Q: The target is a DUF222 domain-containing protein from Nocardioidaceae.

Target sequence: MRFTEHEMTVAVAAVAQQAFETLPGFMRRKVGASTWAELPKMDRYRLLSASSKLLIPGLTALPERPTVGATPEFSADEYAEAAETALRERVDRAEPGAWDATSDRKRRKQVEAAAVTLRAAVEAMPHRQDPDALIVPDHL

Starting minibinder: MSEELLEITVEYVVDLLLENGEDEEELEEVIESSDDEDEKRAAAIFLLLVRARRSGDREQFRAALRLMRYWHEKRRRQ

A model of the two together, with the target as the first chain:
């Protein structure tokens, strides 16, 4: 799926915030930030950068969907396929053949968890208003 | 939540703690002397994460993450 830079920025920010605020309160207090908003701007930027590198391949692997006035909708199978594509690419880049060498049970658990995160990212995106507003983002 | 997203988030938080001069002795003191059982458990998990991060033992780091996720899920279901 070709998302705009704005759509991807909003999606990644929402998921990065969720990940940080899921951490135990004791850990967040030790770094002086109970909420995402309390993190210094530079720390939020660094987390967003790292999260983008992780999430963008999966978002890109989603099928193209022309949508007007709403967030694009994907099936559970479509999220799972995009998640597996991103996982396979990353795992195999580090060690060729490693994804297929992983047990079926472990792969399914990783794909399921990654698919949930991709869905959360897409659902956090702003509504699309015009199909002609689909602009290929300048990313990487 | 993807395990990878959780991992990069926790790695960053642990690295920030280490940059700020927090050390294992402070966490050990909390574990031994705190009256708050939840605080003791959080400190113990955090200590495991810090030790694994310092050693570069990725398998130990992921094991500590799974423990943190288990504990978080247990508390949420109460």

All structures, and all verdicts on whether binding rises, falls or holds, are computed rather than measured.

The first round is T9H, in binder helix 1, where threonine rests against the target's A19, F20 and L23. Does this variant hold on to the target more tightly?

A: Seemingly not; its predicted grip loosens. Histidine keeps those neighbors, reaches target L47 and hydrogen-bonds to the backbone of target A16. Its polar ring may be too bulky for this greasy patch.

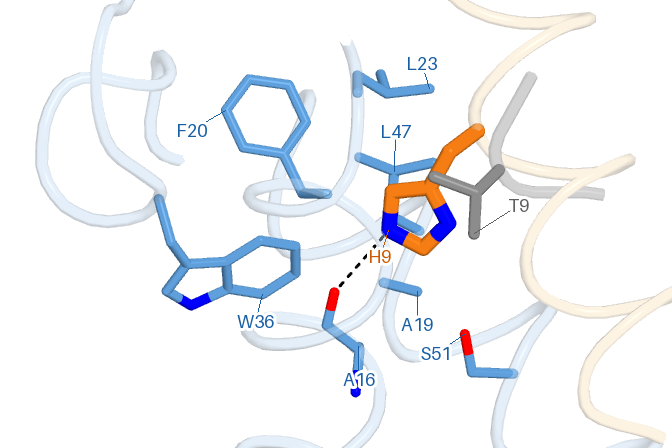
T9H near target A16, A19, F20, L23 and L47, with the old side chain gray, the new one orange and target residues blue. Each close-up shows one of several predicted models, with close polar atoms joined by dashes; the text follows the consensus of the predictions, so the two can differ.

Q: Binder A42, in helix 3, touches target F26. Would swapping the parent sequence for A42V improve our hit?

A: No, a large predicted setback. Valine meets target P24 as well as F26, but its branches may crowd a close fit.

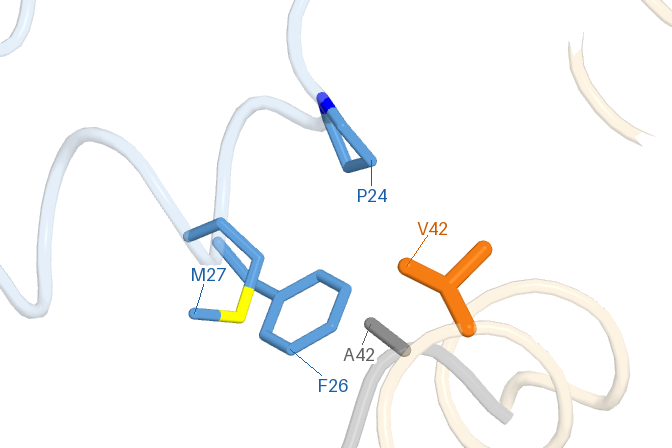
A42V beside target P24, F26 and M27.

Q: Binder L16, in helix 1, leans on target V31. Does L16N bind less well than the parent sequence?

A: No, about as well in the model. Asparagine still meets V31, suggesting that leucine is dispensable here. The substitution is not kept.

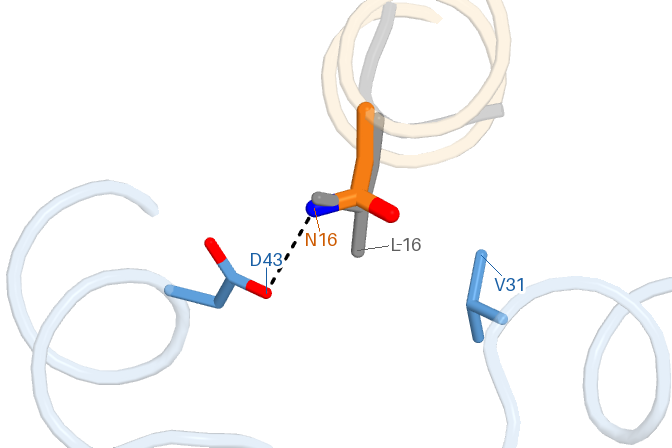
L16N with target V31 and D43.

Q: Early in helix 1, binder S2 touches target A114, and its backbone hydrogen-bonds to target T117. Which direction does affinity move with S2H?

A: Sharply downward, by prediction. Histidine only grazes the target's A113 and T117, and the hydrogen bond disappears. The ring probably keeps this helix end from settling close.

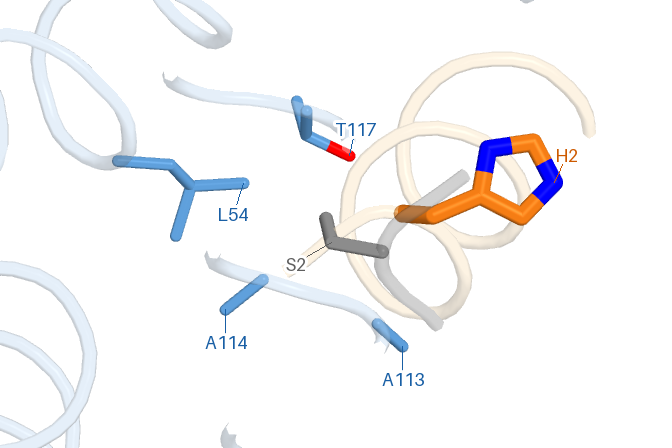
S2H near target A113, A114 and T117.

Q: Binder E39, in helix 3, lies against target F26. Does E39D hold on more tightly?

A: Seemingly yes, the modelled grip tightens. Aspartate retains F26 and adds a salt bridge to target R29, so the shorter side chain may place its charge better. E39D joins the parent sequence.

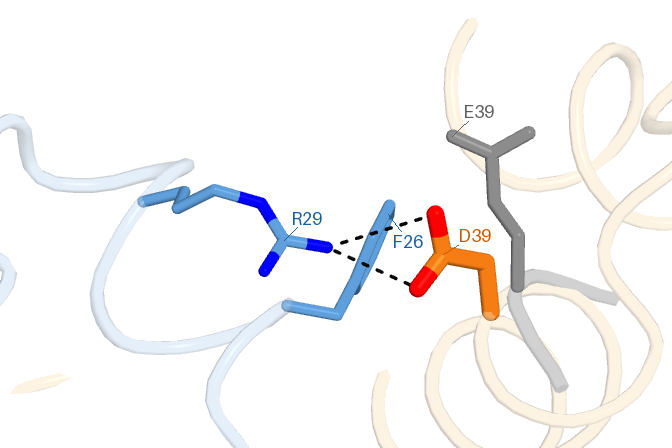
E39D with target F26 and R29.

Q: In this background, binder T9 still contacts target A19, F20 and L23. Would T9H improve our hit now?

A: No, a major computed setback. Histidine again reaches target L47 and the A16 backbone, but the added contacts apparently cannot pay for accommodating the ring.

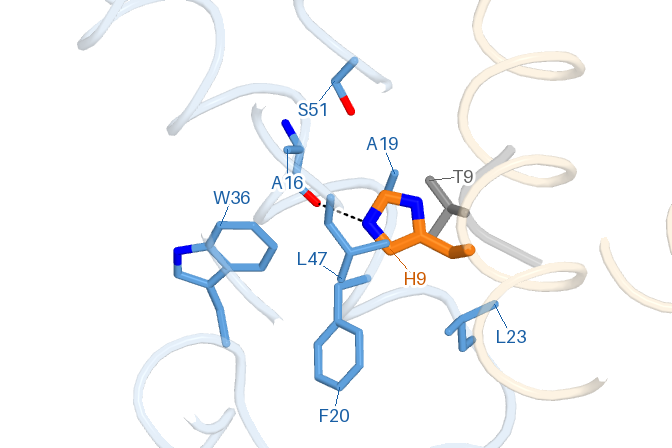
T9H among target A16, A19, F20, L23 and L47.

Q: One helical turn along, binder V13 sits on target F20 and L23. Does V13I bind less well than the parent sequence?

A: Yes, far less well in the prediction. Isoleucine keeps both and adds target V31, while binder I45 loses target M27. The extra bulk may disturb neighboring packing.

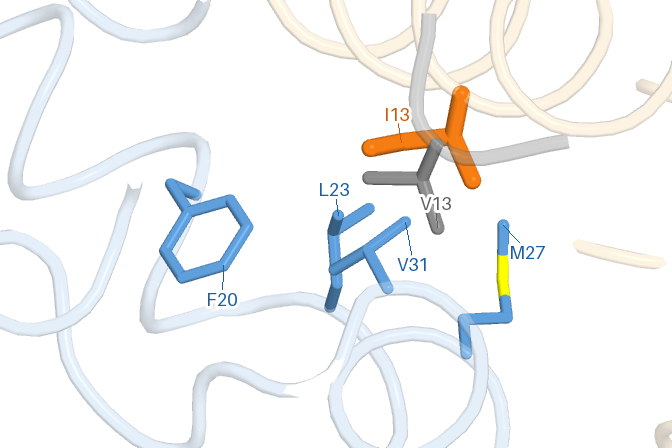
V13I against target F20, L23, M27 and V31.

Q: Which way does affinity move with T9A, which shrinks the binder threonine facing target A19, F20 and L23?

A: Predicted affinity falls steeply. Alanine merely brushes the target's A19, T22 and L23. Taken with histidine, this suggests a space sized for threonine.

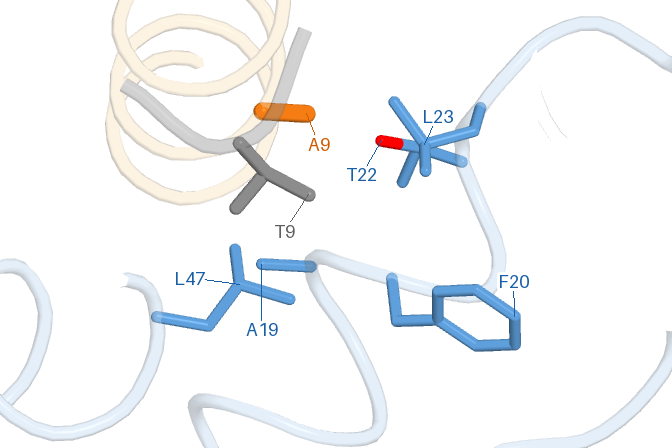
T9A near target A19, F20, T22 and L23.

Q: Binder E4, in helix 1, touches target L54 and forms a salt bridge with target R90. Does E4N hold on more tightly?

A: Seemingly not; its computed grip loosens greatly. Asparagine hardly reaches the target's L54, L87 and R90. Losing charge and packing together is the likely cost.

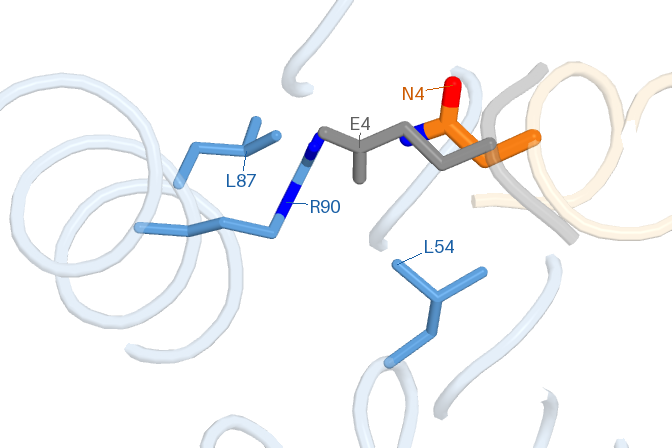
E4N with target L54, L87 and R90.

Q: Its binder neighbor E3 only skims target Q110 and A113. Would swapping the parent sequence for E3Q be an improvement?

A: No, the model shows a large setback. Glutamine has no lasting target contact, and binder T9 loses target A19 amid other shifts. The faint contacts at position 3 do not explain so large a drop.

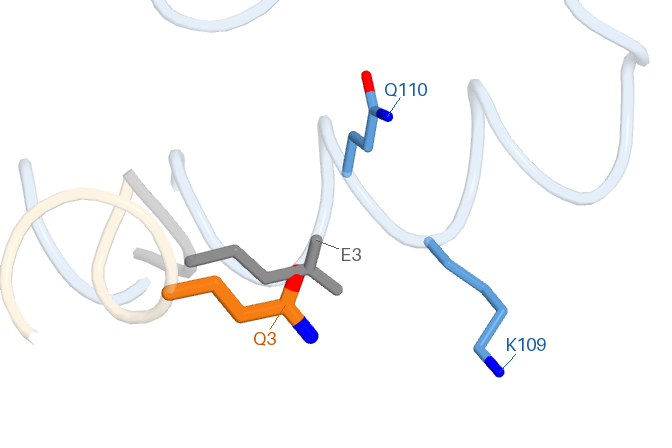
E3Q near target K109 and Q110.

Q: Binder E26, in helix 2, lightly touches target K30. Does E26L bind less well?

A: Yes, predicted binding is much weaker. Leucine rests against K30, but it removes a negative charge near that lysine, which may matter more.

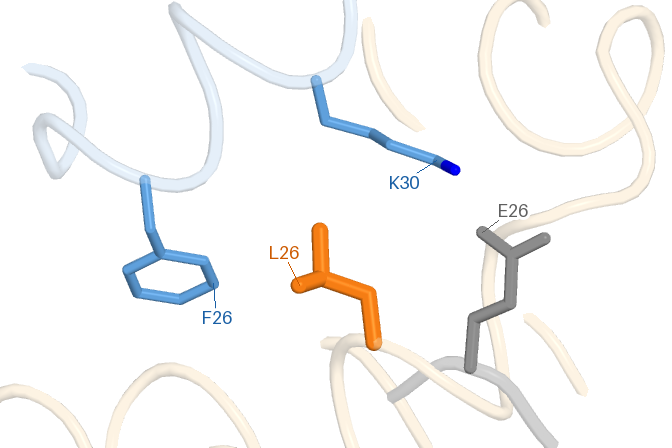
E26L beside target F26 and K30.

Q: Back at binder E4, the partner of target L54 and R90, where does affinity go with E4P?

A: Far downward, as modelled. Proline contacts the target's L54, L87, A113 and A114, but cannot form the salt bridge. Binder S2 also loses its backbone hydrogen bonds to the target, so proline may reshape the start of the helix.

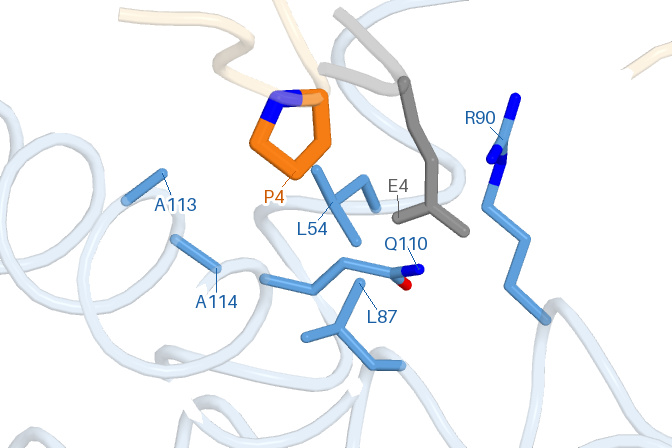
E4P among target L54, L87, R90, A113 and A114.

Q: E26D keeps the binder's charge where glutamate grazes target K30. Does it hold on more tightly?

A: Seemingly not; its predicted grip loosens, though less than with leucine. Aspartate also only grazes K30. Both charge and reach may count, but the contacts leave that unsettled.

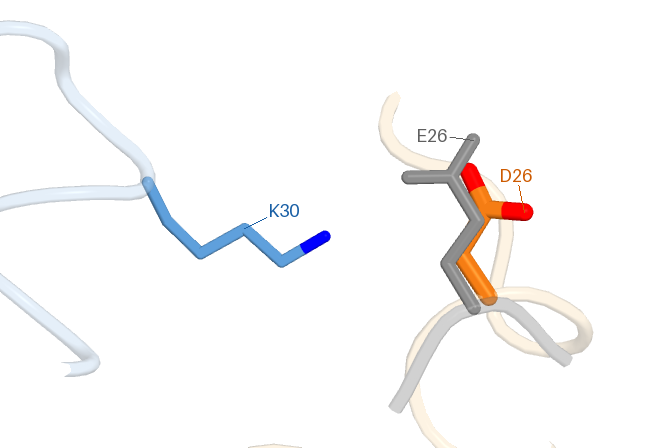
E26D beside target K30.

Q: Binder L6, in helix 1, makes only glancing contact with target A19 and L23. Would L6A improve our hit?

A: No, a severe setback is predicted. Alanine has no stable target contact, and binder S2 loses a backbone hydrogen bond to target A113. Leucine might help seat the helix, though its own contacts explain little.

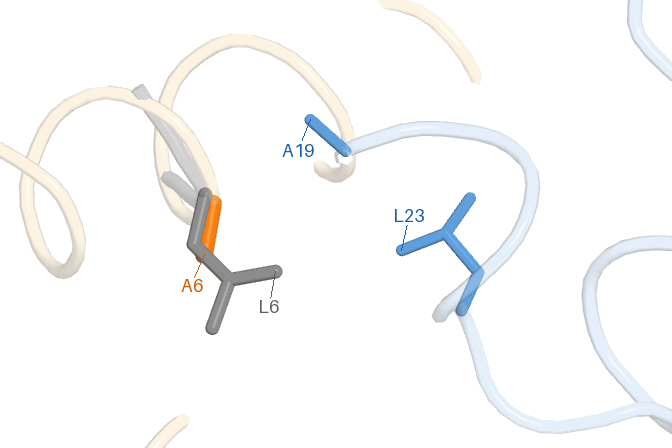
L6A near target A19 and L23.

Q: Binder Y12, in helix 1, lies against target D43, R46 and L47, hydrogen-bonding to D43. Does Y12F bind less well than the parent sequence?

A: No, it is predicted to bind better. Phenylalanine gives up the hydrogen bond, keeps those neighbors and adds target F20 and L39. Binder E19 also gains a salt bridge to target R46. Without its hydroxyl, the ring probably settles better among hydrophobic side chains. Y12F is carried forward alongside E39D.

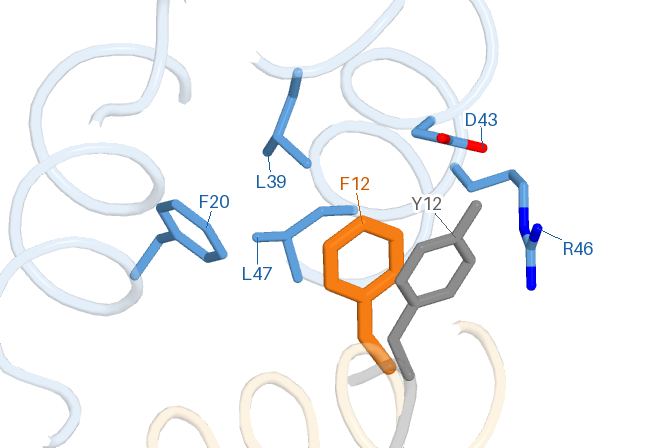
Y12F among target F20, L39, D43, R46 and L47.

Q: With both in place, binder T9 still meets target A19, F20 and L23. Which direction does affinity move with T9H this round?

A: Steeply downward in the prediction. Histidine again adds target L47 and the A16 backbone bond, while binder V13 loses target F20 and L23. Crowding remains the plausible reason.

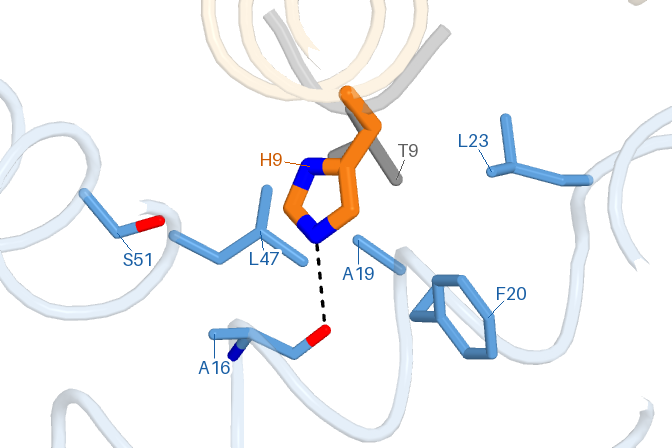
T9H beside target A16, A19, F20, L23 and L47.

Q: Binder S2 now only brushes target A113, A114 and T117. Does S2D hold on more tightly?

A: Seemingly not; its modelled grip stays similar. Aspartate forms a salt bridge with target R90, touches A114 and T117, and makes backbone hydrogen bonds to A113 and T117. It apparently fits where histidine does not, though the cost of shedding water may offset the gains. The parent sequence stays.

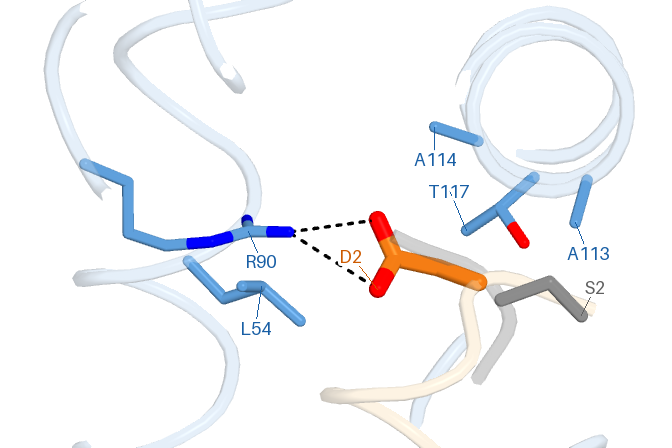
S2D with target R90, A113, A114 and T117.

Q: Binder L5, in helix 1, contacts target A19 and L54. Would swapping the parent sequence for L5I improve our hit?

A: No, it is predicted to be a lateral change and is not kept. Isoleucine retains L54 and trades A19 for the target's V15, S51 and L55. Meanwhile, binder E4 and I8 lose L54, and E4 loses its bridge to target R90. Gains and losses may cancel.

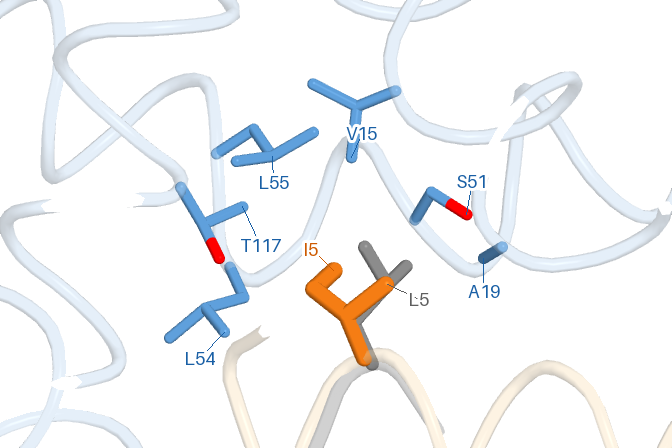
L5I among target V15, A19, S51, L54 and L55.

Q: Which design comes out best overall?

A: Y12F+E39D, which is predicted to bind far better than the starting design, with a confidently modelled interface.

Final sequence: MSEELLEITVEFVVDLLLENGEDEEELEEVIESSDDEDDKRAAAIFLLLVRARRSGDREQFRAALRLMRYWHEKRRRQ

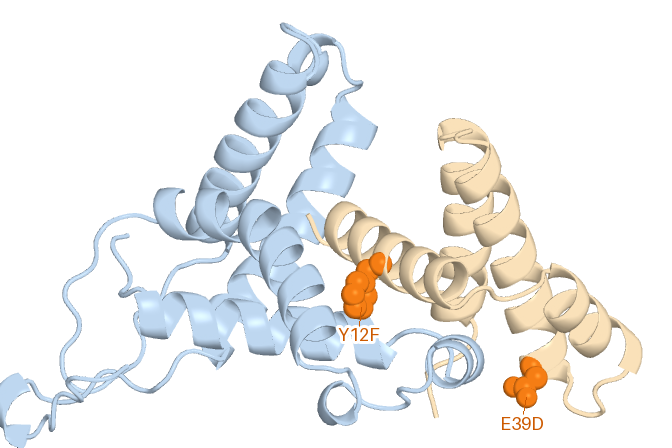
The final complex, with the target pale blue, the binder pale orange and the Y12F+E39D side chains as orange spheres.

Q: What does this target want from a binder?

A: The predictions favor closely fitted packing in two areas. Along binder helix 1, L5, I8, T9, F12 and V13 cover a hydrophobic surface that includes target A19, F20, L23, L47 and L54. Among the residues tried, the preferences are threonine at 9, phenylalanine at 12 and valine at 13. In the second area, binder L27, V30, A42, A43 and F46 surround target F26, with alanine preferred over valine at 42. Nearby, binder I45, M68 and W71 cover the patch formed by target P24 and M27, though no substitution tests them.

Around that packing, the models favor acids facing the target's basic residues: aspartate at binder position 39 for R29, and glutamate at 4 for R90 and at 26 for K30, all salt bridges in the final complex. The binder tolerates aspartate at 2, isoleucine at 5 and asparagine at 16.

The predictions argue against histidine at binder positions 2 or 9, extra bulk at 13 or 42, alanine at 6 or 9, and removing the charge at 3, 4 or 26. Added contacts often accompany weaker predicted binding here, and even residues that scarcely meet the target can be costly to change.